Redesigning a minibinder against a DNA polymerase beta-like domain from Nitrospiraceae

The target was a DNA polymerase beta-like N-terminal domain-containing protein from Nitrospiraceae, and the binder was a minibinder of 91 residues.

Target sequence: MPIHTADIALVFDEIADLLEIQGANVFRVRAYRNAARTLRDLGREMSAMVETYENLAALPGIGKDLAGKIQEIVQHGSEAILEEYRKGIPRGGN
Starting binder sequence: GLRRLARLMLRVARADPRNRRIYRRLRRLIRRVRRGELASIDDYAERLMDLYIELKRLNRESARFDGASDAFDALVNGDDDDDDDDADDDD

A model of the two together, with the target as the first chain:
């Protein structure tokens, strides 16, 4: 059952919300928001792109870190990533 | 941090005439920061992000872009302590 690209975009917007509440710098917050917009505007399914080994990091606003998170979400779902951000465990110290 | 990203972006933008508009806007942004004309470091980060996205779209296949891409990832990952001036050594 593939994760839809729109679902990944919602996850990235939620991460941006959590980072903003936690006081992360604006560059990180904006990176997740721009990534979500890129995914919503893409018109392609990330699950298909992962299956065909496309370079996700080539997409506008998607770097290697975010590409890795997309691959994890496609393959393992979003629960673990969201829980880490809700607890404030990931990088950034806040 | 942000200065390193901006310097690497300038190097990429200078190399190809297709980047002429981005190069001019980036130089203007850097001049405004140097003159203290921006409201905050957060405003600089927002403007630099917009230019980075545009630059990547035109240059993502250039090996010259790899340095800027790495600097961007460090900032997004939160590993980069961009509070200081570490960019002076990159020339």
């Amino acid at each position: 059952m593939p994760i839809h690209t729109a679902d990944i975009a919602l996850v990235f917007d939620e991460i941006a919300d959590l980072l903003e509440i936690q006081g992360a710098n604006v560059f990180r917050v904006r990176a997740y928001r721009n990534a979500a917009r890129t995914l919503r505007d893409l018109g392609r399914e990330m699950s298909a792109m992962v299956e065909t080994y496309e370079n996700l990091a080539a997409l506008p606003g998607i770097g290697k870190d975010l590409a890795g998170k997309i691959q994890e979400i496609v393959q393992h779902g979003s629960e673990a990533i969201l829980e880490e951000y809700r607890k404030g465990i990931p990088r950034g110290g806040n | 941090g942000l200065r390193r990203l901006a310097r690497l972006m300038l190097r990429v933008a200078r190399a190809d005439p297709r980047n002429r508009r981005i190069y001019r806007r980036l130089r203007r942004l850097i001049r405004r920061v140097r003159r203290g004309e921006l409201a905050s470091i957060d405003d600089y980060a927002e403007r630099l992000m917009d230019l980075y996205i545009e630059l990547k779209r035109l240059n993502r296949e250039s090996a010259r872009f790899d340095g800027a891409s790495d600097a961007f990832d460090a900032l997004v990952n939160g590993d980069d302590d961009d509070d200081d001036d570490d960019a002076d050594d990159d020339d």

The site on the target had two parts. One was a helix running from V26 to N34, with N25 in the loop just before it. It offered greasy V26 and F27 next to positively charged R28 and R30. The other was a turn, L59 to G63, held between A57 and A58 at the end of one helix and K64, D65 and L66 at the start of the next. Glycines left much of the turn's backbone exposed.

The starting binder met the first part with L2 and L5 on its helix 1, D42, A45, E46 and M49 on helix 3, and F72 and L75 on helix 4. K56, near the end of helix 3, and D73, on helix 4, reached the turn. The structures and the changes in binding described here were all computed; none was measured. Each mutant was built on the best design so far, called the template.

The first mutant combined three swaps: L5→Y, E46→N and L75→M. In the template, L5 and L75 lay against the target's F27, while E46 packed on R30 and formed a salt bridge with it. The predicted entry for this mutant listed its effect on binding as unfavorable, and the template stayed as it was. No dependable placement came out of the modelling, so the new contacts can't be read. One plausible factor is that N46 has no charge with which to answer R30.

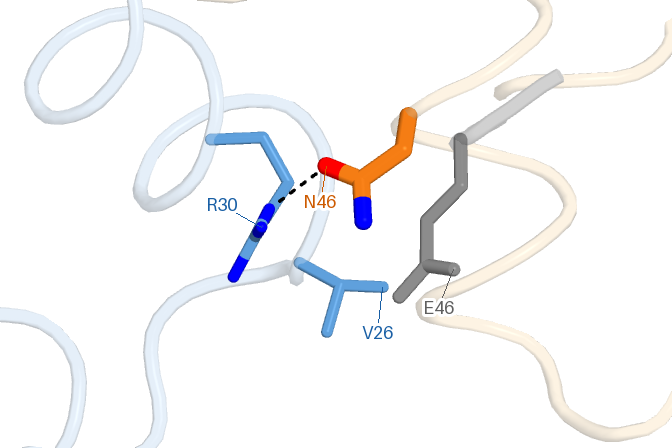
The E46→N swap beside the target's V26 and R30, with the old side chain in gray, the new one in orange and the target's residues in blue. Each close-up shows one of several predicted models, with close polar atoms joined by dashes; only those that persist from model to model count as bonds in the text.

The next mutant carried L5→Y, A45→N and F72→I. All three original residues packed on the target's F27, and A45 also touched V26. Binding-wise, this mutant was predicted to be badly impaired, and it was dropped. Again the model settled on no reliable pose. Polar N45 probably suited the greasy V26 and F27 poorly, though the swaps can't be separated.

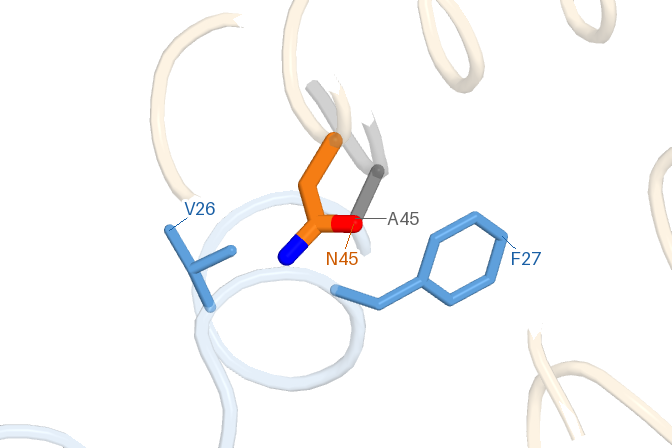
The A45→N swap, laid onto the earlier design's pose, near the target's V26 and F27.

Another mutant paired D42→R with E46→D, both on helix 3. D42 had packed on the target's V26, and E46 had paired with R30. The comment the prediction supported was that the pair seems not to matter for binding, so the template was kept. D46 held the salt bridge with R30. R42 still packed on V26 and gained a salt bridge with the target's E20, but it also sat close to R30, a like charge. Those two effects may have roughly cancelled.

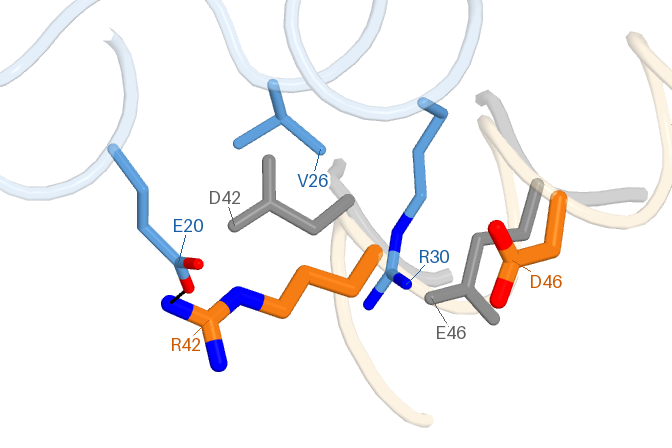
The D42→R and E46→D swaps, with the old binder laid onto the new pose, near the target's E20, V26 and R30.

K56→Q and N77→A came next. The side chain of K56 hydrogen-bonded to the target's backbone at A57, L59 and I62 and packed on A58. N77, on helix 4, made only light contact with R28 and D65. If the binder took on both swaps, its engagement with the target was predicted to be enhanced, and both entered the template. Q56 bonded to the backbone of A57, L59 and G61, A77 stayed a light neighbor, and the binder's F72 now reached G61. A neutral amide may suit this exposed backbone well, but the swaps were not tested apart.

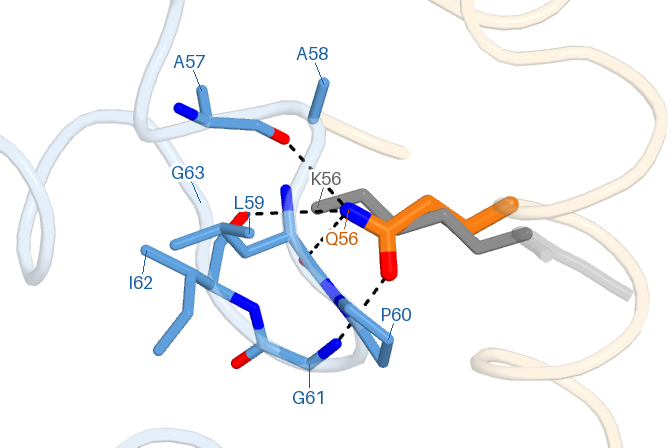
The K56→Q swap at the target's turn, with A57, A58, L59, P60, G61, I62 and G63.

The following mutant held E46→V, M49→L and D81→L. At this stage E46 packed on the target's R30, M49 packed on F27, R30 and A31, and D81, in the tail loop, had no lasting contact. Under these swaps, the interface was predicted to become stronger, and all three were carried forward. V46 and L49 kept the contacts of the residues they replaced, and L81 still had none that lasted. Swapping a charge for a greasy side chain near V26 and F27 may have helped, though the credit is shared.

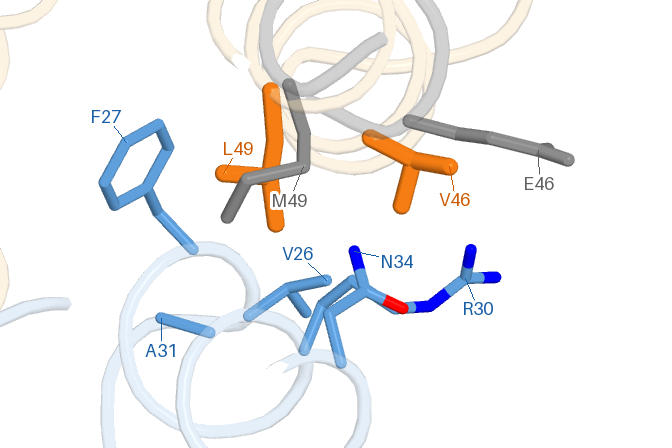
The M49→L and E46→V swaps near the target's V26, F27, R30, A31 and N34.

Then came A77→G and D79→E. A77 only brushed the target's R28 and D65, and D79 had no steady contact in this template. The predicted entry for the pair listed its effect on binding as favorable, and both swaps were kept. The backbone of G77 hydrogen-bonded to the target's R91, while E79 came only lightly near N25. Elsewhere, the binder's V46 now packed on V26 and L81 on N25. The new bond to R91 is one possible reason.

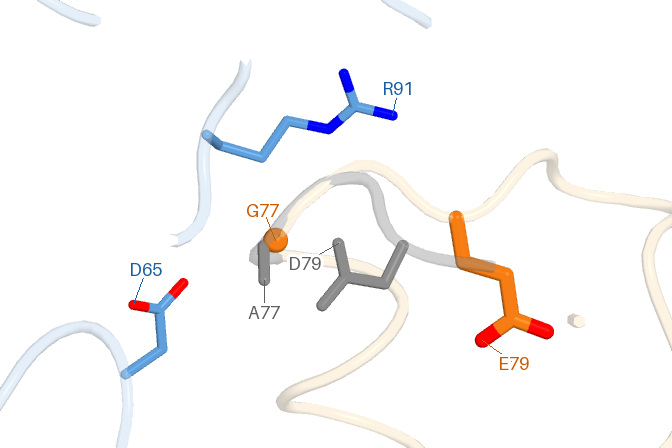
The A77→G and D79→E swaps near the target's D65 and R91.

Q56→M, F72→M and D73→E were tried together. Q56 held the turn's backbone through hydrogen bonds. F72 packed on the target's F27, G61 and G63. D73 packed on G63, K64 and D65 and bonded to the backbone of the last two. Binding-wise, the mutant was predicted to be severely impaired, so the template did not change. M56 packed on P60 but made no hydrogen bonds, M72 kept only F27, and E73 lost its hold on D65. The binder's D70 also lost its salt bridge with K64. Methionine's nonpolar side chain probably couldn't replace what the amide of Q56 had done.

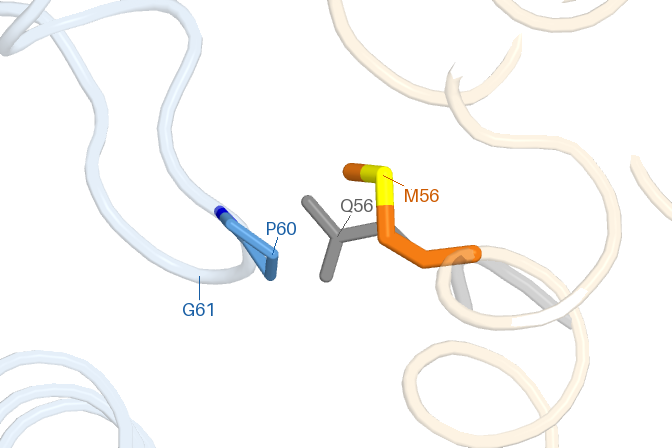
The Q56→M swap, with the old binder laid onto the new pose, near the target's P60 and G61.

The next mutant joined Q56→W to L81→T. Q56 still held the backbone of A57, L59 and G61, and L81 packed on the target's N25. The prediction's comment was that the pair seems to hurt binding, and by a wide margin; neither swap was kept. W56 spread over A58, L59 and P60 without the old hydrogen bonds, and T81 had no steady contact. The likely lesson is that added surface at position 56 doesn't make up for lost polar contacts.

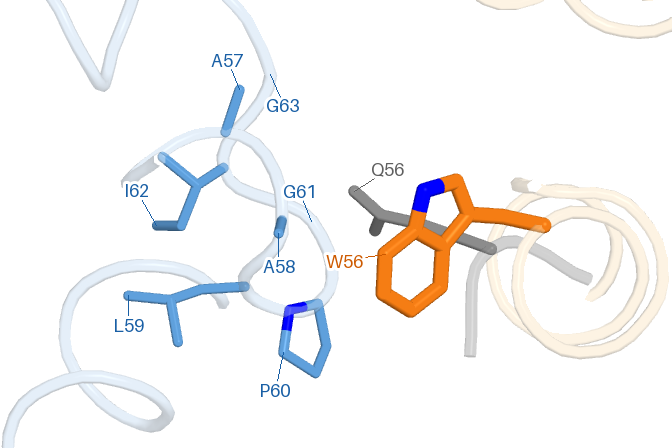
The Q56→W swap over the target's turn, with A57, A58, L59, P60, G61, I62 and G63.

A45→M and V46→F enlarged two neighbors on helix 3. A45 packed on the target's F27, and V46 on V26 and R30. If the binder took on both, its engagement with the target was predicted to be heavily impaired, and the template stood. Yet M45 touched both V26 and F27, and F46 kept V26 and R30. The listed contacts don't explain the drop.

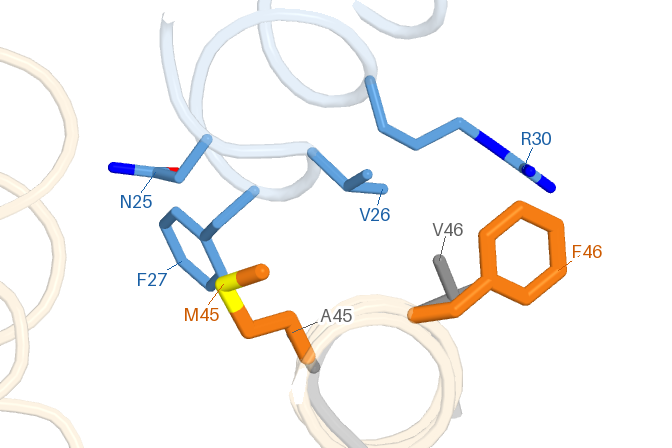
The A45→M and V46→F swaps near the target's N25, V26, F27 and R30.

L2→M, R60→L and L75→I followed. L2 and L75 packed on the target's F27, and R60, in the loop after helix 3, packed on the target's A58. Under these swaps, the interface was predicted to become neither stronger nor weaker, and the template was retained. M2 and I75 stayed on F27, with I75 also reaching R28, and L60 stayed on A58. Trading one greasy side chain for another probably preserved what F27 needed.

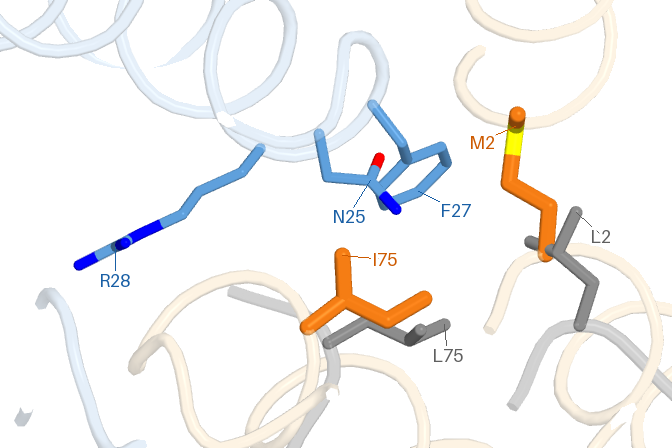
The L75→I and L2→M swaps around the target's N25, F27 and R28.

A further mutant brought together D50→N, R60→I and D73→P. D50, on helix 3, formed a salt bridge with the target's R30, R60 packed on A58, and D73 gripped the start of the target's helix at K64 and D65. The predicted entry listed the effect on binding as strongly unfavorable, and nothing was carried forward. No trustworthy pose remained to inspect. Proline tends to disrupt a helix, which makes P73 a likely contributor, but not a proven one.

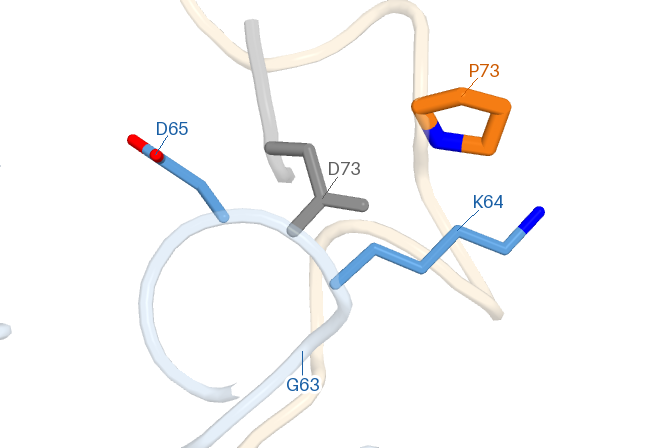
The D73→P swap, laid onto the earlier design's pose, near the target's G63, K64 and D65.

L5→M, F72→I and D73→K made up the next mutant. L5 packed on the target's F27, F72 on F27, G61 and G63, and D73 held K64 and D65 as before. Binding-wise, it was predicted to be badly impaired, so the template was unchanged. The model again gave no firm placement. K73 would probably have faced the like charge of the target's K64.

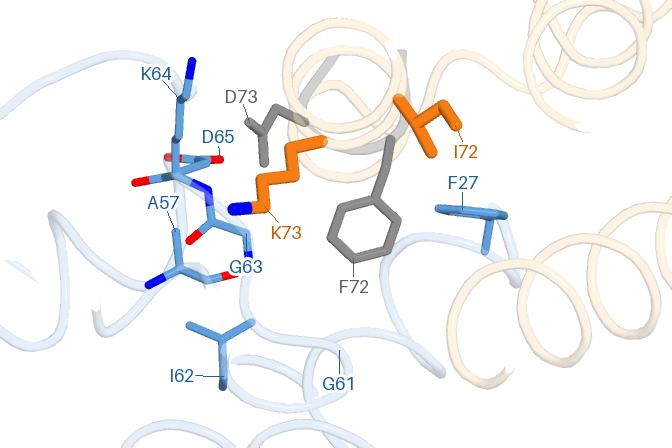
The D73→K and F72→I swaps, laid onto the earlier design's pose, near the target's F27, A57, G61, I62, G63, K64 and D65.

D70→N and G77→A came as a pair on helix 4. D70 made a salt bridge with the target's K64, and the backbone of G77 bonded to R91. The comment from the prediction was that the pair seems not to matter for binding, so the template stayed. N70 only grazed K64, and A77 lay lightly near R28 and N94. Both polar contacts were gone at no predicted cost, which suggests that neither was essential.

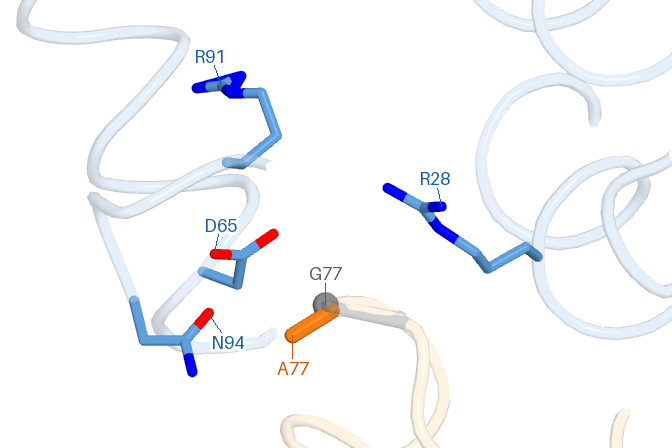
The G77→A swap near the target's R28, D65, R91 and N94.

L75→P and V76→L were neighbors on helix 4. L75 packed on the target's F27, while V76 packed on L66 and bonded to R28 through its own backbone. If the binder took on both, its engagement was predicted to be severely impaired, and they were set aside. The pose could not be relied on. As at position 73, a proline within the helix is a reasonable suspect.

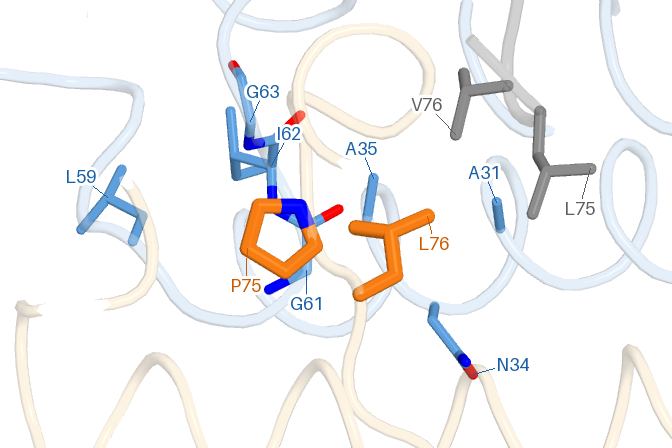
The V76→L and L75→P swaps, laid onto the earlier design's pose, near the target's A31, N34, A35, L59, G61, I62 and G63.

Position 75 was changed again, to E, alongside L81→V. L75 packed on the target's F27, and L81 on N25. Under these swaps, the interface was predicted to become far weaker, and the template was kept. No clear pose emerged. A charged E75 was probably a poor partner for greasy F27.

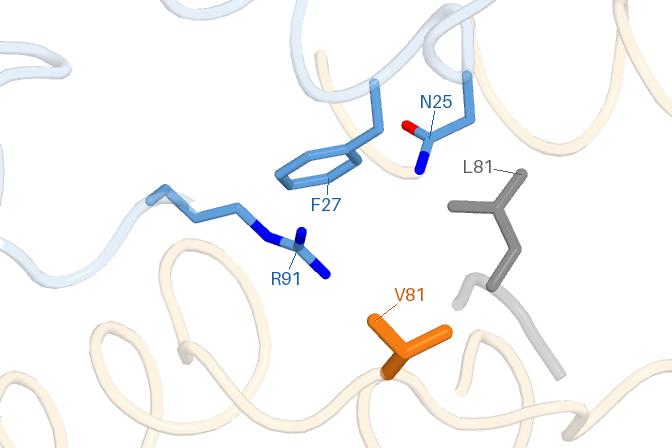
The L81→V swap, laid onto the earlier design's pose, near the target's N25, F27 and R91.

L2→G and V76→F were combined next. L2 packed on the target's F27, and V76 on L66, with its backbone bonded to R28. The predicted entry listed the effect as strongly unfavorable, and the template held. G2 scarcely met F27. F76 packed on A31, Y32, D65 and L66, but its backbone bond was gone, the whole pose shifted, and the binder's L5 and L49 came off F27. The bulk of F76 may have pushed the helix away, while G2 offered no side chain to hold F27.

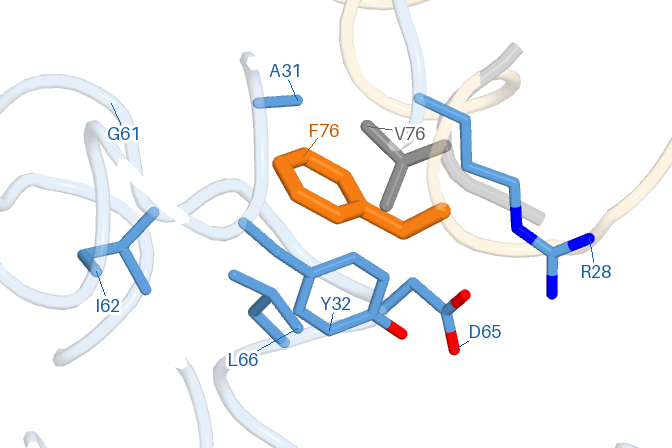
The V76→F swap near the target's R28, A31, Y32, G61, I62, D65 and L66.

Another mutant put R60→H with G77→A. R60 packed on the target's A58, and the backbone of G77 bonded to R91. Binding-wise, it was predicted to be improved, and both swaps joined the template. H60 kept A58, A77 lightly met R28 and D65, and the binder's L81 now packed on F27 as well. G77→A had made no predicted difference beside D70→N, which hints that H60 mattered here, but H60 was never tested alone.

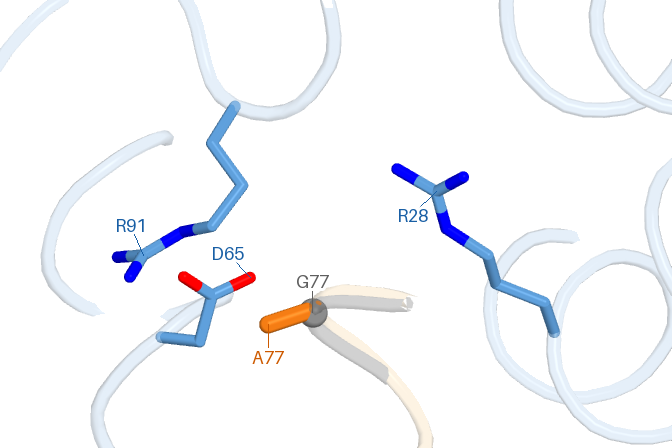
The G77→A swap near the target's R28, D65 and R91.

The mutant after that carried L2→N and R57→K. L2 packed on the target's F27, and R57, late in helix 3, on P60. The prediction's comment was that the pair seems to hurt binding, and the template was not changed. K57 kept P60, but N2 only skimmed N25 and F27, and the binder's L81 lost both of those residues. A polar N2 was probably a weaker partner for F27.

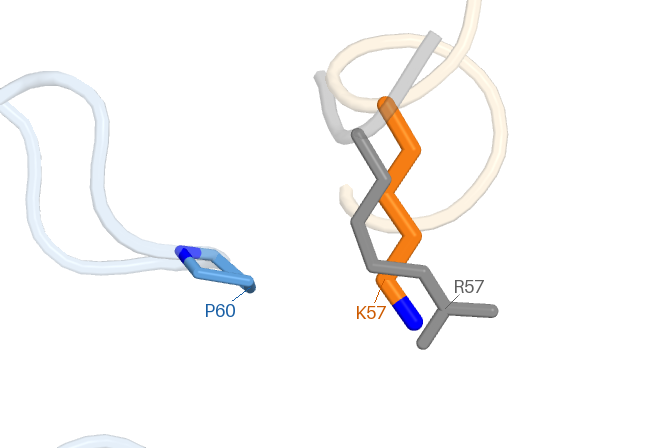
The R57→K swap near the target's P60.

That completed the series. The best design was the template holding K56→Q, N77→A, E46→V, M49→L, D81→L, D79→E and R60→H, and it was predicted to bind far better than the starting binder.

Final binder sequence: GLRRLARLMLRVARADPRNRRIYRRLRRLIRRVRRGELASIDDYAVRLLDLYIELQRLNHESARFDGASDAFDALVAGEDLDDDDDADDDD

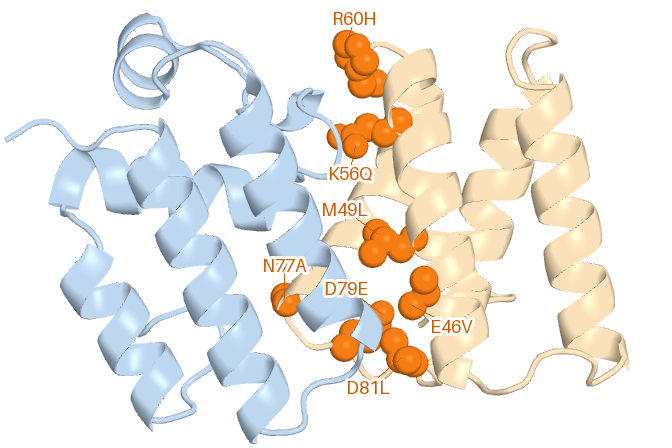
The whole final complex, with the target in pale blue, the binder in pale orange and the side chains that differ from the start as orange spheres.

Taken together, the predictions favored a binder that surrounds the target's F27 with greasy side chains. Positions 2, 5, 49, 72 and 75 did this work in the final design. Leucine, methionine and isoleucine were interchangeable where L2→M and L75→I were tried, but mutants with N or G at position 2, or E or P at 75, all fared worse. F72 was best left alone, since every mutant that changed it lost ground, though always in company. A45 was similar: neither N nor M was tolerated in the pairings tried.

At the turn, the predictions favored a side chain at position 56 that can hydrogen-bond to exposed backbone. Q served there, while the mutants with M or W failed. D73 appeared to be the matching anchor at the target's K64 and D65, as mutants with E, P or K there all did far worse. V76 also seemed to need its modest size, with L and F both found in failed mutants.

Charge mattered less than it might seem. Losing the D70 salt bridge was predicted to cost nothing, and V46 replaced a charged residue in an improved mutant. What the predictions advised against was polar or charged residues facing F27, proline within helix 4, and extra bulk where the fit was already close. Because most swaps were tested in company, these remain tendencies, not proofs.